Designing a minibinder against the HEPN domain-containing protein of Campylobacter concisus

Target sequence: MKEEELKKFHKDIFELNNAIKELSANPDSKPETINYLTKFIVLQMSGYIDKYIIYLISEFCDRKLETEEAKKFISSHTEKLTNMKSENIKSLFKKFNANWIKNISEHQWISLDEIVKTRHNVAHCKDTDIRLADYMDHFEKTVHTLKIIKNNMI

Starting binder sequence: MRKRLKSLAKSVEEMIEESDNEDERDRLKIVVDKLKMAIKAKNKKAIYDQLVEAAKVLLEMMANSDDEEVQRELGKAITELVKVMAELQRS

Backbone model:
Amino acid sequence: MKEEELKKFHKDIFELNNAIKELSANPDSKPETINYLTKFIVLQMSGYIDKYIIYLISEFCDRKLETEEAKKFISSHTEKLTNMKSENIKSLFKKFNANWIKNISEHQWISLDEIVKTRHNVAHCKDTDIRLADYMDHFEKTVHTLKIIKNNMI
Amino acid sequence: MRKRLKSLAKSVEEMIEESDNEDERDRLKIVVDKLKMAIKAKNKKAIYDQLVEAAKVLLEMMANSDDEEVQRELGKAITELVKVMAELQRS
Repeated sequence: MKEEELKKFHKDIFELNNAIKELSANPDSKPETINYLTKFIVLQMSGYIDKYIIYLISEFCDRKLETEEAKKFISSHTEKLTNMKSENIKSLFKKFNANWIKNISEHQWISLDEIVKTRHNVAHCKDTDIRLADYMDHFEKTVHTLKIIKNNMI
Repeated sequence: MRKRLKSLAKSVEEMIEESDNEDERDRLKIVVDKLKMAIKAKNKKAIYDQLVEAAKVLLEMMANSDDEEVQRELGKAITELVKVMAELQRS
């Protein structure tokens, strides 16, 4: 869970967006195929959110905790975080320090929740009207939100 | 392109070797077969069709998996596959 891995993951999501747009422009591409790939990038966006949160906690623990037992305890409870929507993120960080989630608007939380909610729906069906550009916008707003949290934790 | 597809097939074969789940291994073998068929195919449409089939299997596996490590490895494989599909379209 290193910062360079997160940067590569972020870059891969942008490259996926470009690749899906190219495939969508090809008249030989079936709408069903494009829909599958659009669902896939939303899954990747949600995964990125989860990994970023794990990274933030891991980085904090590495800087502030001195005992390996405490680090291992926190790591064991956070390494499998998944489907982190705004309610879960707020609850988690408030247990550490409520100031870490300050200066984040409700609109920013809503954008994050759109990604995580859609990820859940994608995993169980069948929603065909996901607009790639809308979710890229949600994703970039969410990346900004995560960076605000990171800066609050310094 | 064929080098990228061979490398991807090898990555999926490594996933097969590491998997303890028989259904997972069976599905990954289907993916390897589709990638090998794409490597042998003589025209862009035949290659593309095989890559689409491989992608569908990987996506279904990812959607049904509860294992974060499996999801991460599947995500990397699908990402590379989509990039190859876009590269094929440009060639």

All structures here are computed, so read every effect on binding as a prediction, not a measurement.

1. Carrying Leu59 to Val, Ala63 to Gln, Met85 to Val and Gln89 to Lys, the binder is predicted to bind far worse than the starting design. Originally, binder Leu59 lies against target Tyr36 and Phe40, while binder Met85 and Gln89 meet target Leu23. The variant cannot be placed reliably on the target, so its contacts offer no explanation.

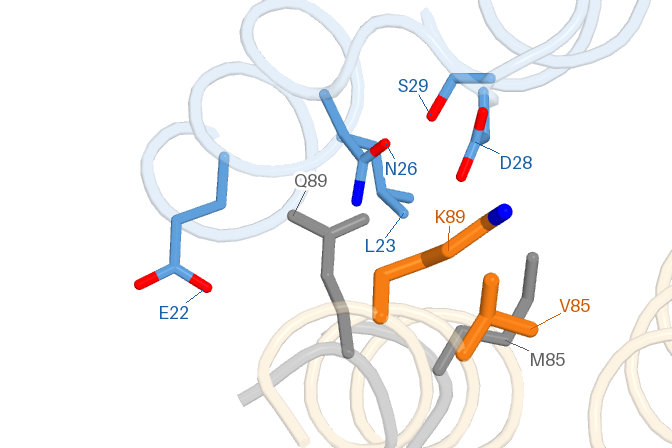
Gln89 to Lys and Met85 to Val near target Glu22, Leu23 and Asn26, with old side chains gray, new ones orange and target residues blue. Dashes in these pictures mark polar contacts in a single prediction; the discussion ignores those that don't recur across predictions.

2. With Tyr48 to Phe and Met85 to Val, the modeled binder holds the target more loosely than the starting design. Either ring at 48 only grazes the target, and Val85 still reaches target Leu23, but binder Met62 loses target Leu43. Neither replacement can be blamed alone.

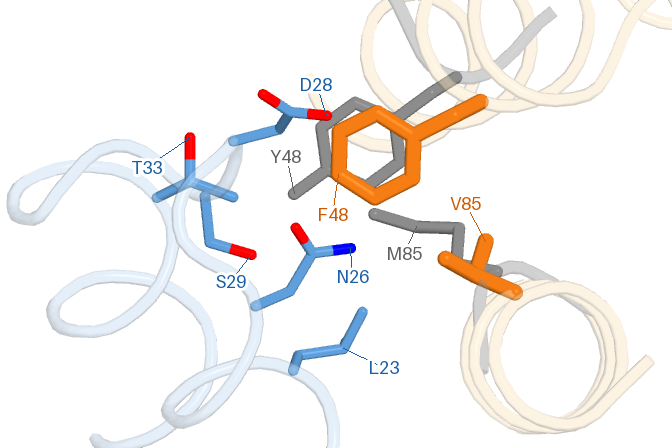
Tyr48 to Phe and Met85 to Val near target Leu23, Ser29 and Thr33.

3. The model says Met62 to Ile weakens the interface. Methionine, in the binder's third helix, spans target Phe40 and Leu43, whereas isoleucine keeps only Phe40. The shorter, branched side chain probably lacks the reach in this setting.

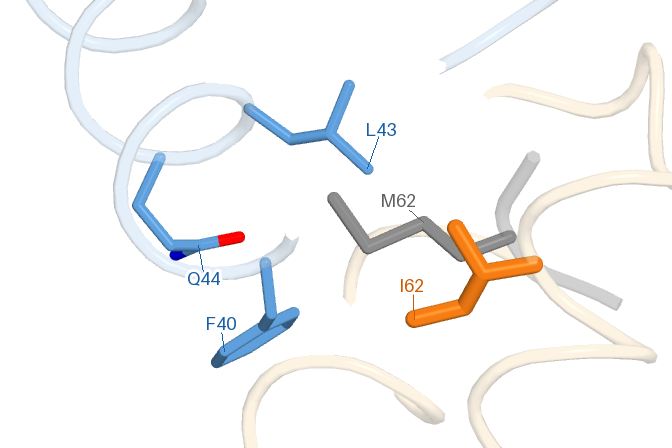
Met62 to Ile beside target Phe40, Leu43 and Gln44.

4. In the predictions, Met62 to Leu with Met85 to Leu appears to compromise binding. Leu85 stays against target Leu23, but position 62 again loses target Leu43, suggesting that this hydrophobic contact matters. Binder Lys83 also gives up its salt bridge to target Asp12.

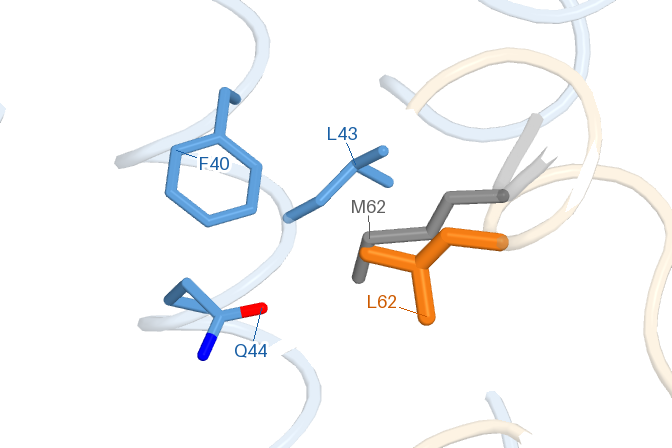
Met62 to Leu beside target Phe40, Leu43 and Gln44.

5. Carrying Gln89 to Lys and Arg90 to Lys, the binder has poorer predicted binding than the running best, still the starting design. Lys90 preserves the salt bridge to target Glu22. Lys89 remains against target Leu23 and Asn26 but lacks glutamine's hydrogen bond to the Glu22 backbone, a possible contributor.

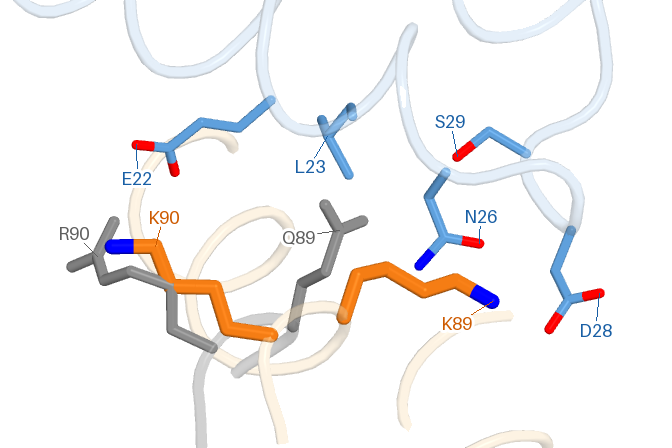
Gln89 to Lys and Arg90 to Lys near target Glu22, Leu23 and Asn26.

6. With Ile78 to Gln, the binder is expected to bind more tightly, and this becomes the running best. Both side chains rest on target Phe40 from the fourth helix, so the benefit may be indirect. Binder Lys56 gains a salt bridge to target Glu32, and binder Leu59 and Thr79 pick up target Lys39 and Phe40, respectively. These gains apparently outweigh losses at binder Lys83 and Gln89.

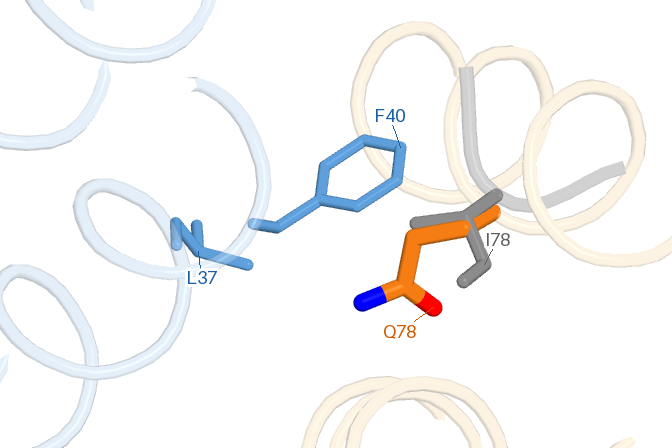
Ile78 to Gln beside target Leu37 and Phe40.

7. The model says Asp33 to Gly with Val52 to Thr strengthens the interface, and both carry forward. Threonine is about valine's size, but its hydroxyl adds a hydrogen bond to target Thr33, and it also contacts target Tyr36. Binder position 33 makes no lasting target contact, so Thr52 is the likelier cause, though it is not tested alone.

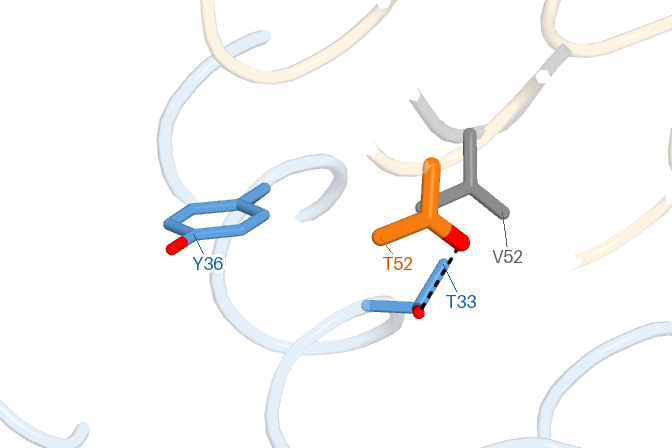
Val52 to Thr beside target Thr33 and Tyr36.

8. As computed, combining Leu59 to Gln, Asn64 to Lys, Ala86 to Ile and Gln89 to Ile appears to compromise binding severely. Leu59 nestles among target Tyr36, Lys39, Phe40 and Leu43, while polar glutamine only skims that largely hydrophobic patch. Both isoleucines find nonpolar partners and Lys64 has no steady one, but the whole binder shifts. Losing the leucine anchor is a plausible cause.

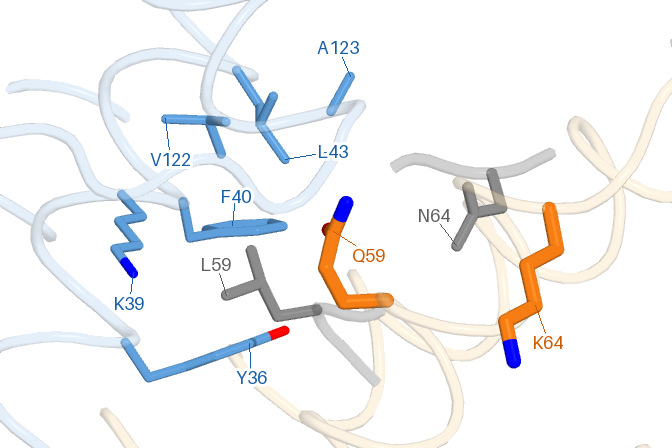
Leu59 to Gln and Asn64 to Lys near target Tyr36, Phe40, Leu43 and Ala123.

9. Carrying Glu60 to Met, the binder is about level with the running best in predicted binding, and the replacement is not kept. Glutamate has no stable partner, and methionine merely brushes target Val122 and Cys125. Although neighboring binder residues gain contacts, this position seems too peripheral to matter much.

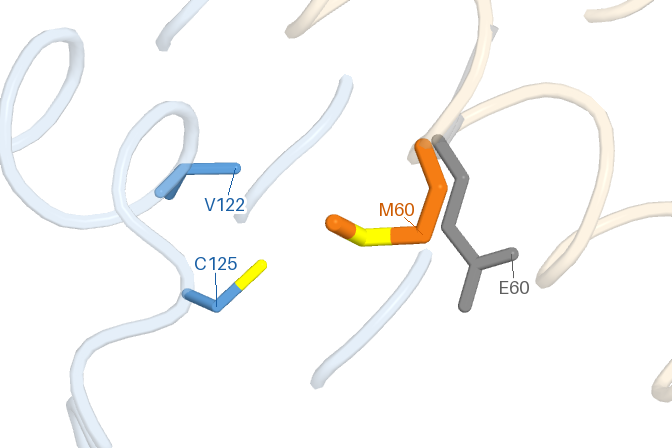
Glu60 to Met near target Val122 and Cys125.

10. With Asp49 to Ser, Thr52 to Leu, Ala63 to Leu and Gln89 to Ile, the modeled binder binds far more loosely. Ser49 forfeits the salt bridge to target Lys30, and Leu52 cannot hydrogen-bond to target Thr33. Leu63 adds target Leu43, and Ile89 retains target Leu23 and Asn26, but extra hydrophobic contact apparently does not repay the lost polar pairings.

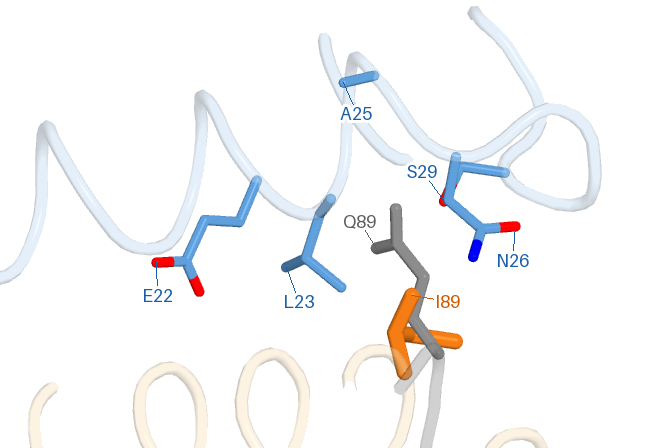
Gln89 to Ile near target Glu22, Leu23 and Asn26.

11. The model says Gly75 to Val with Thr79 to Tyr leaves the interface about as strong as before, and neither is kept. Val75 settles against target Phe40 and Gln44, and Tyr79 extends beyond target Leu16 to Asp12, Phe40 and Gln44. Losses elsewhere, including binder Lys83's salt bridge to target Glu15, may cancel those gains.

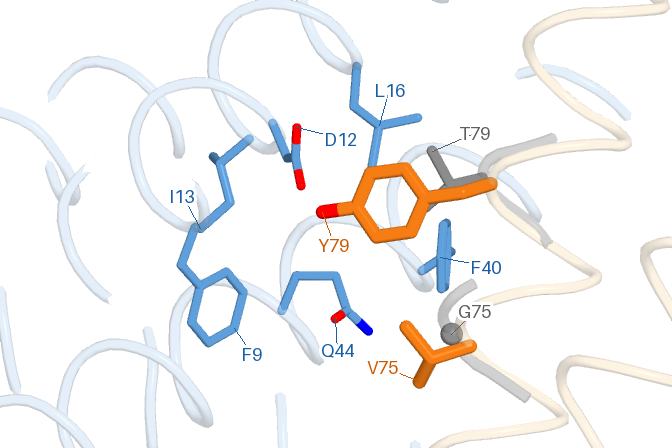
Thr79 to Tyr and Gly75 to Val near target Asp12, Leu16, Phe40 and Gln44.

12. In the predictions, Lys56 to Arg with Lys83 to Phe appears to boost binding, giving a new running best. Arginine lies against target Tyr36 as lysine does. Phe83 trades the salt bridge with target Glu15 for contact across Glu15, Leu16 and Ala19. Covering that helix surface may be worth more than the charge pair, though either replacement could contribute.

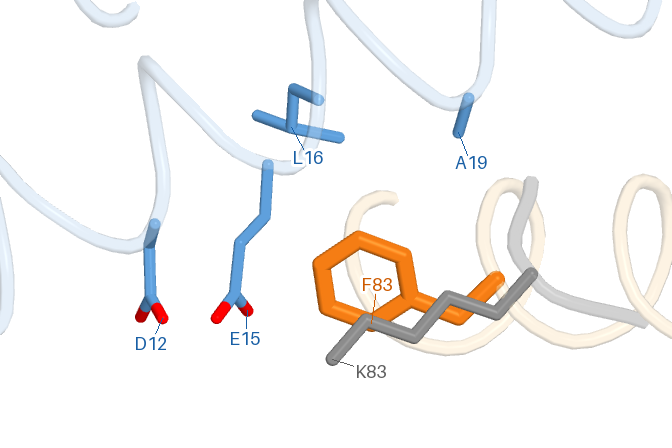
Lys83 to Phe beside target Glu15, Leu16 and Ala19.

13. Carrying Arg56 to Leu, the binder falls behind the running best in predicted binding. Leucine still touches target Tyr36, but binder Asp49 loses its salt bridge to target Lys30, and binder Thr52 its hydrogen bond to target Thr33. A long, positive side chain at 56 may help seat this stretch of helix.

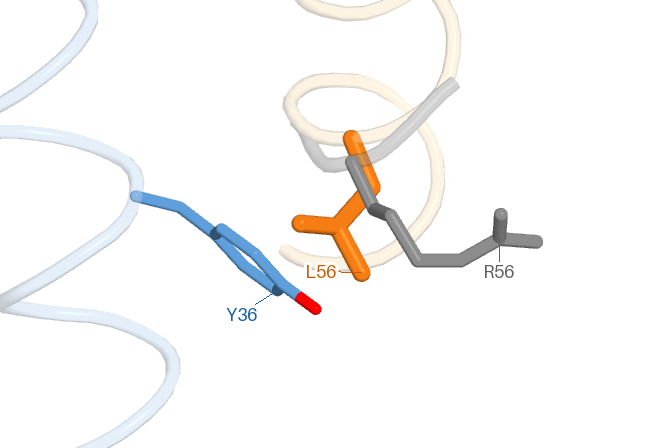
Arg56 to Leu beside target Tyr36.

14. With Met62 to Ile, Gly75 to Ser, Ala86 to Val and Leu88 to Phe, the binder is expected to bind more tightly, and all four carry forward. Ser75 meets target Phe40 and hydrogen-bonds to target Gln44, both of which glycine only grazes. Val86 reaches past target Ala19 to Leu23, while Phe88 has no consistent target contact. Unlike in variant 3, Ile62 holds both target Phe40 and Leu43, so its fit seems to depend on context. The credit belongs to the group.

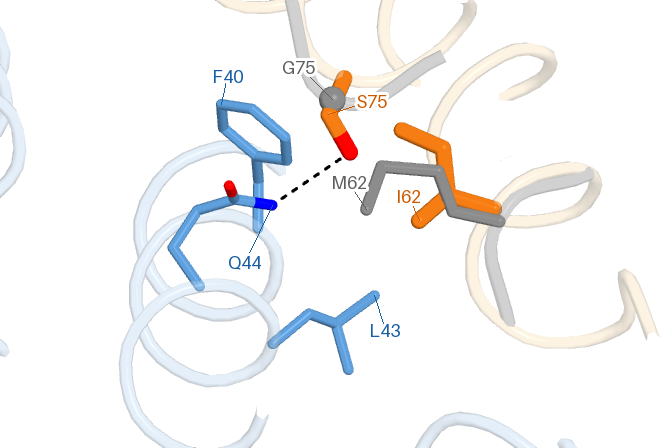
Met62 to Ile and Gly75 to Ser beside target Phe40, Leu43 and Gln44.

15. The model says Ser75 to Leu weakens the interface. Leucine contacts target Phe40 and Gln44 but cannot reproduce serine's hydrogen bond, and binder Thr79 leaves target Leu16 to bond with Gln44. Together with the neutral result for the valine-containing variant 11, this suggests that a small polar group suits the site better than hydrophobic bulk.

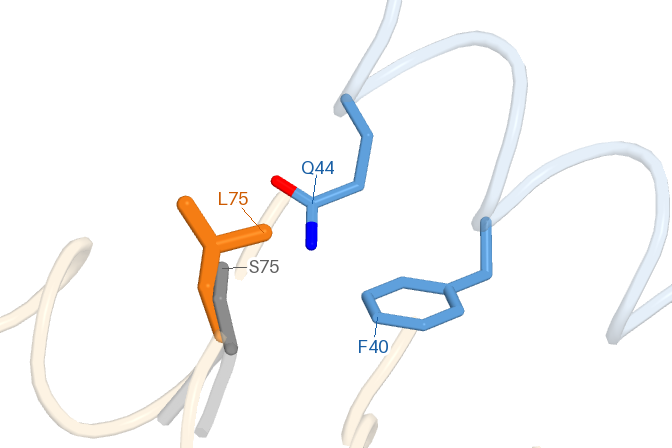
Ser75 to Leu beside target Phe40 and Gln44.

16. As computed, Ala55 to Glu appears to compromise binding severely. Alanine only just reaches target Leu37, whereas glutamate presses against it, and binder Leu59 and Thr79 lose target Val122 and Leu16, respectively. The likely cost is burying a larger, charged group against a hydrophobic side chain.

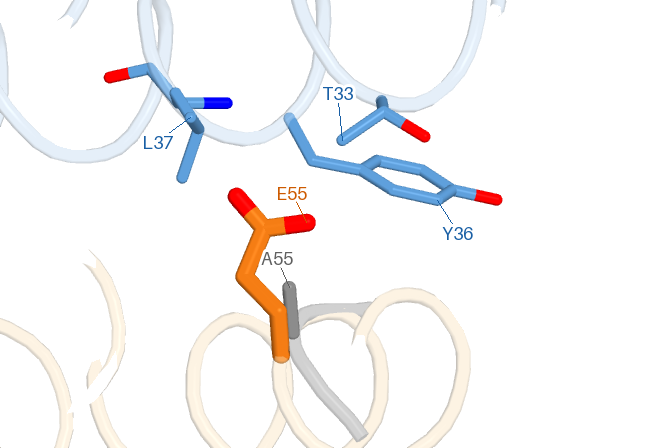
Ala55 to Glu near target Thr33, Tyr36 and Leu37.

The best design overall is variant 14, which includes the replacements from variants 6, 7 and 12. Its interface is confidently modeled, and it is predicted to bind far better than the starting design.

Final binder sequence: MRKRLKSLAKSVEEMIEESDNEDERDRLKIVVGKLKMAIKAKNKKAIYDQLTEAARVLLEMIANSDDEEVQRELSKAQTELVFVMVEFQRS

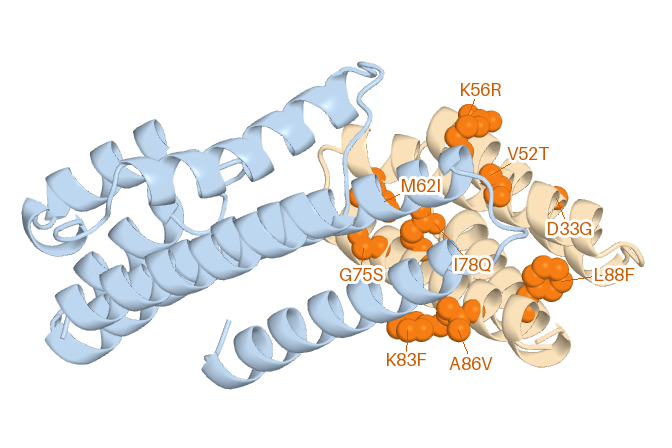
The final complex, with the target pale blue, the binder pale orange and side chains that differ from the start as orange spheres.

For this target, the predictions favor a hydrophobic center presented by the binder's third and fourth helices. Binder Leu59 covers target Tyr36, Phe40 and Leu43, and position 62 does best with a nonpolar side chain reaching both of the latter two. Binder Val82, Phe83, Met85 and Val86 cover the strip formed by target Leu16, Ala19 and Leu23. Against the target's aromatic rings, the favored binder residues also include Arg56 and Gln78, so not every contact needs to be greasy.

The predictions also favor small hydroxyl side chains where a partner is in reach: binder Thr52 with target Thr33, and binder Ser75 with target Gln44. Binder Asp49 and Arg90 supply salt bridges to target Lys30 and Glu22. Glutamate at binder position 55 and leucine at 56 or 75 are each disfavored on their own. Every variant replacing binder Leu59, Met85 or Gln89 also fares worse in the models, though always alongside other replacements.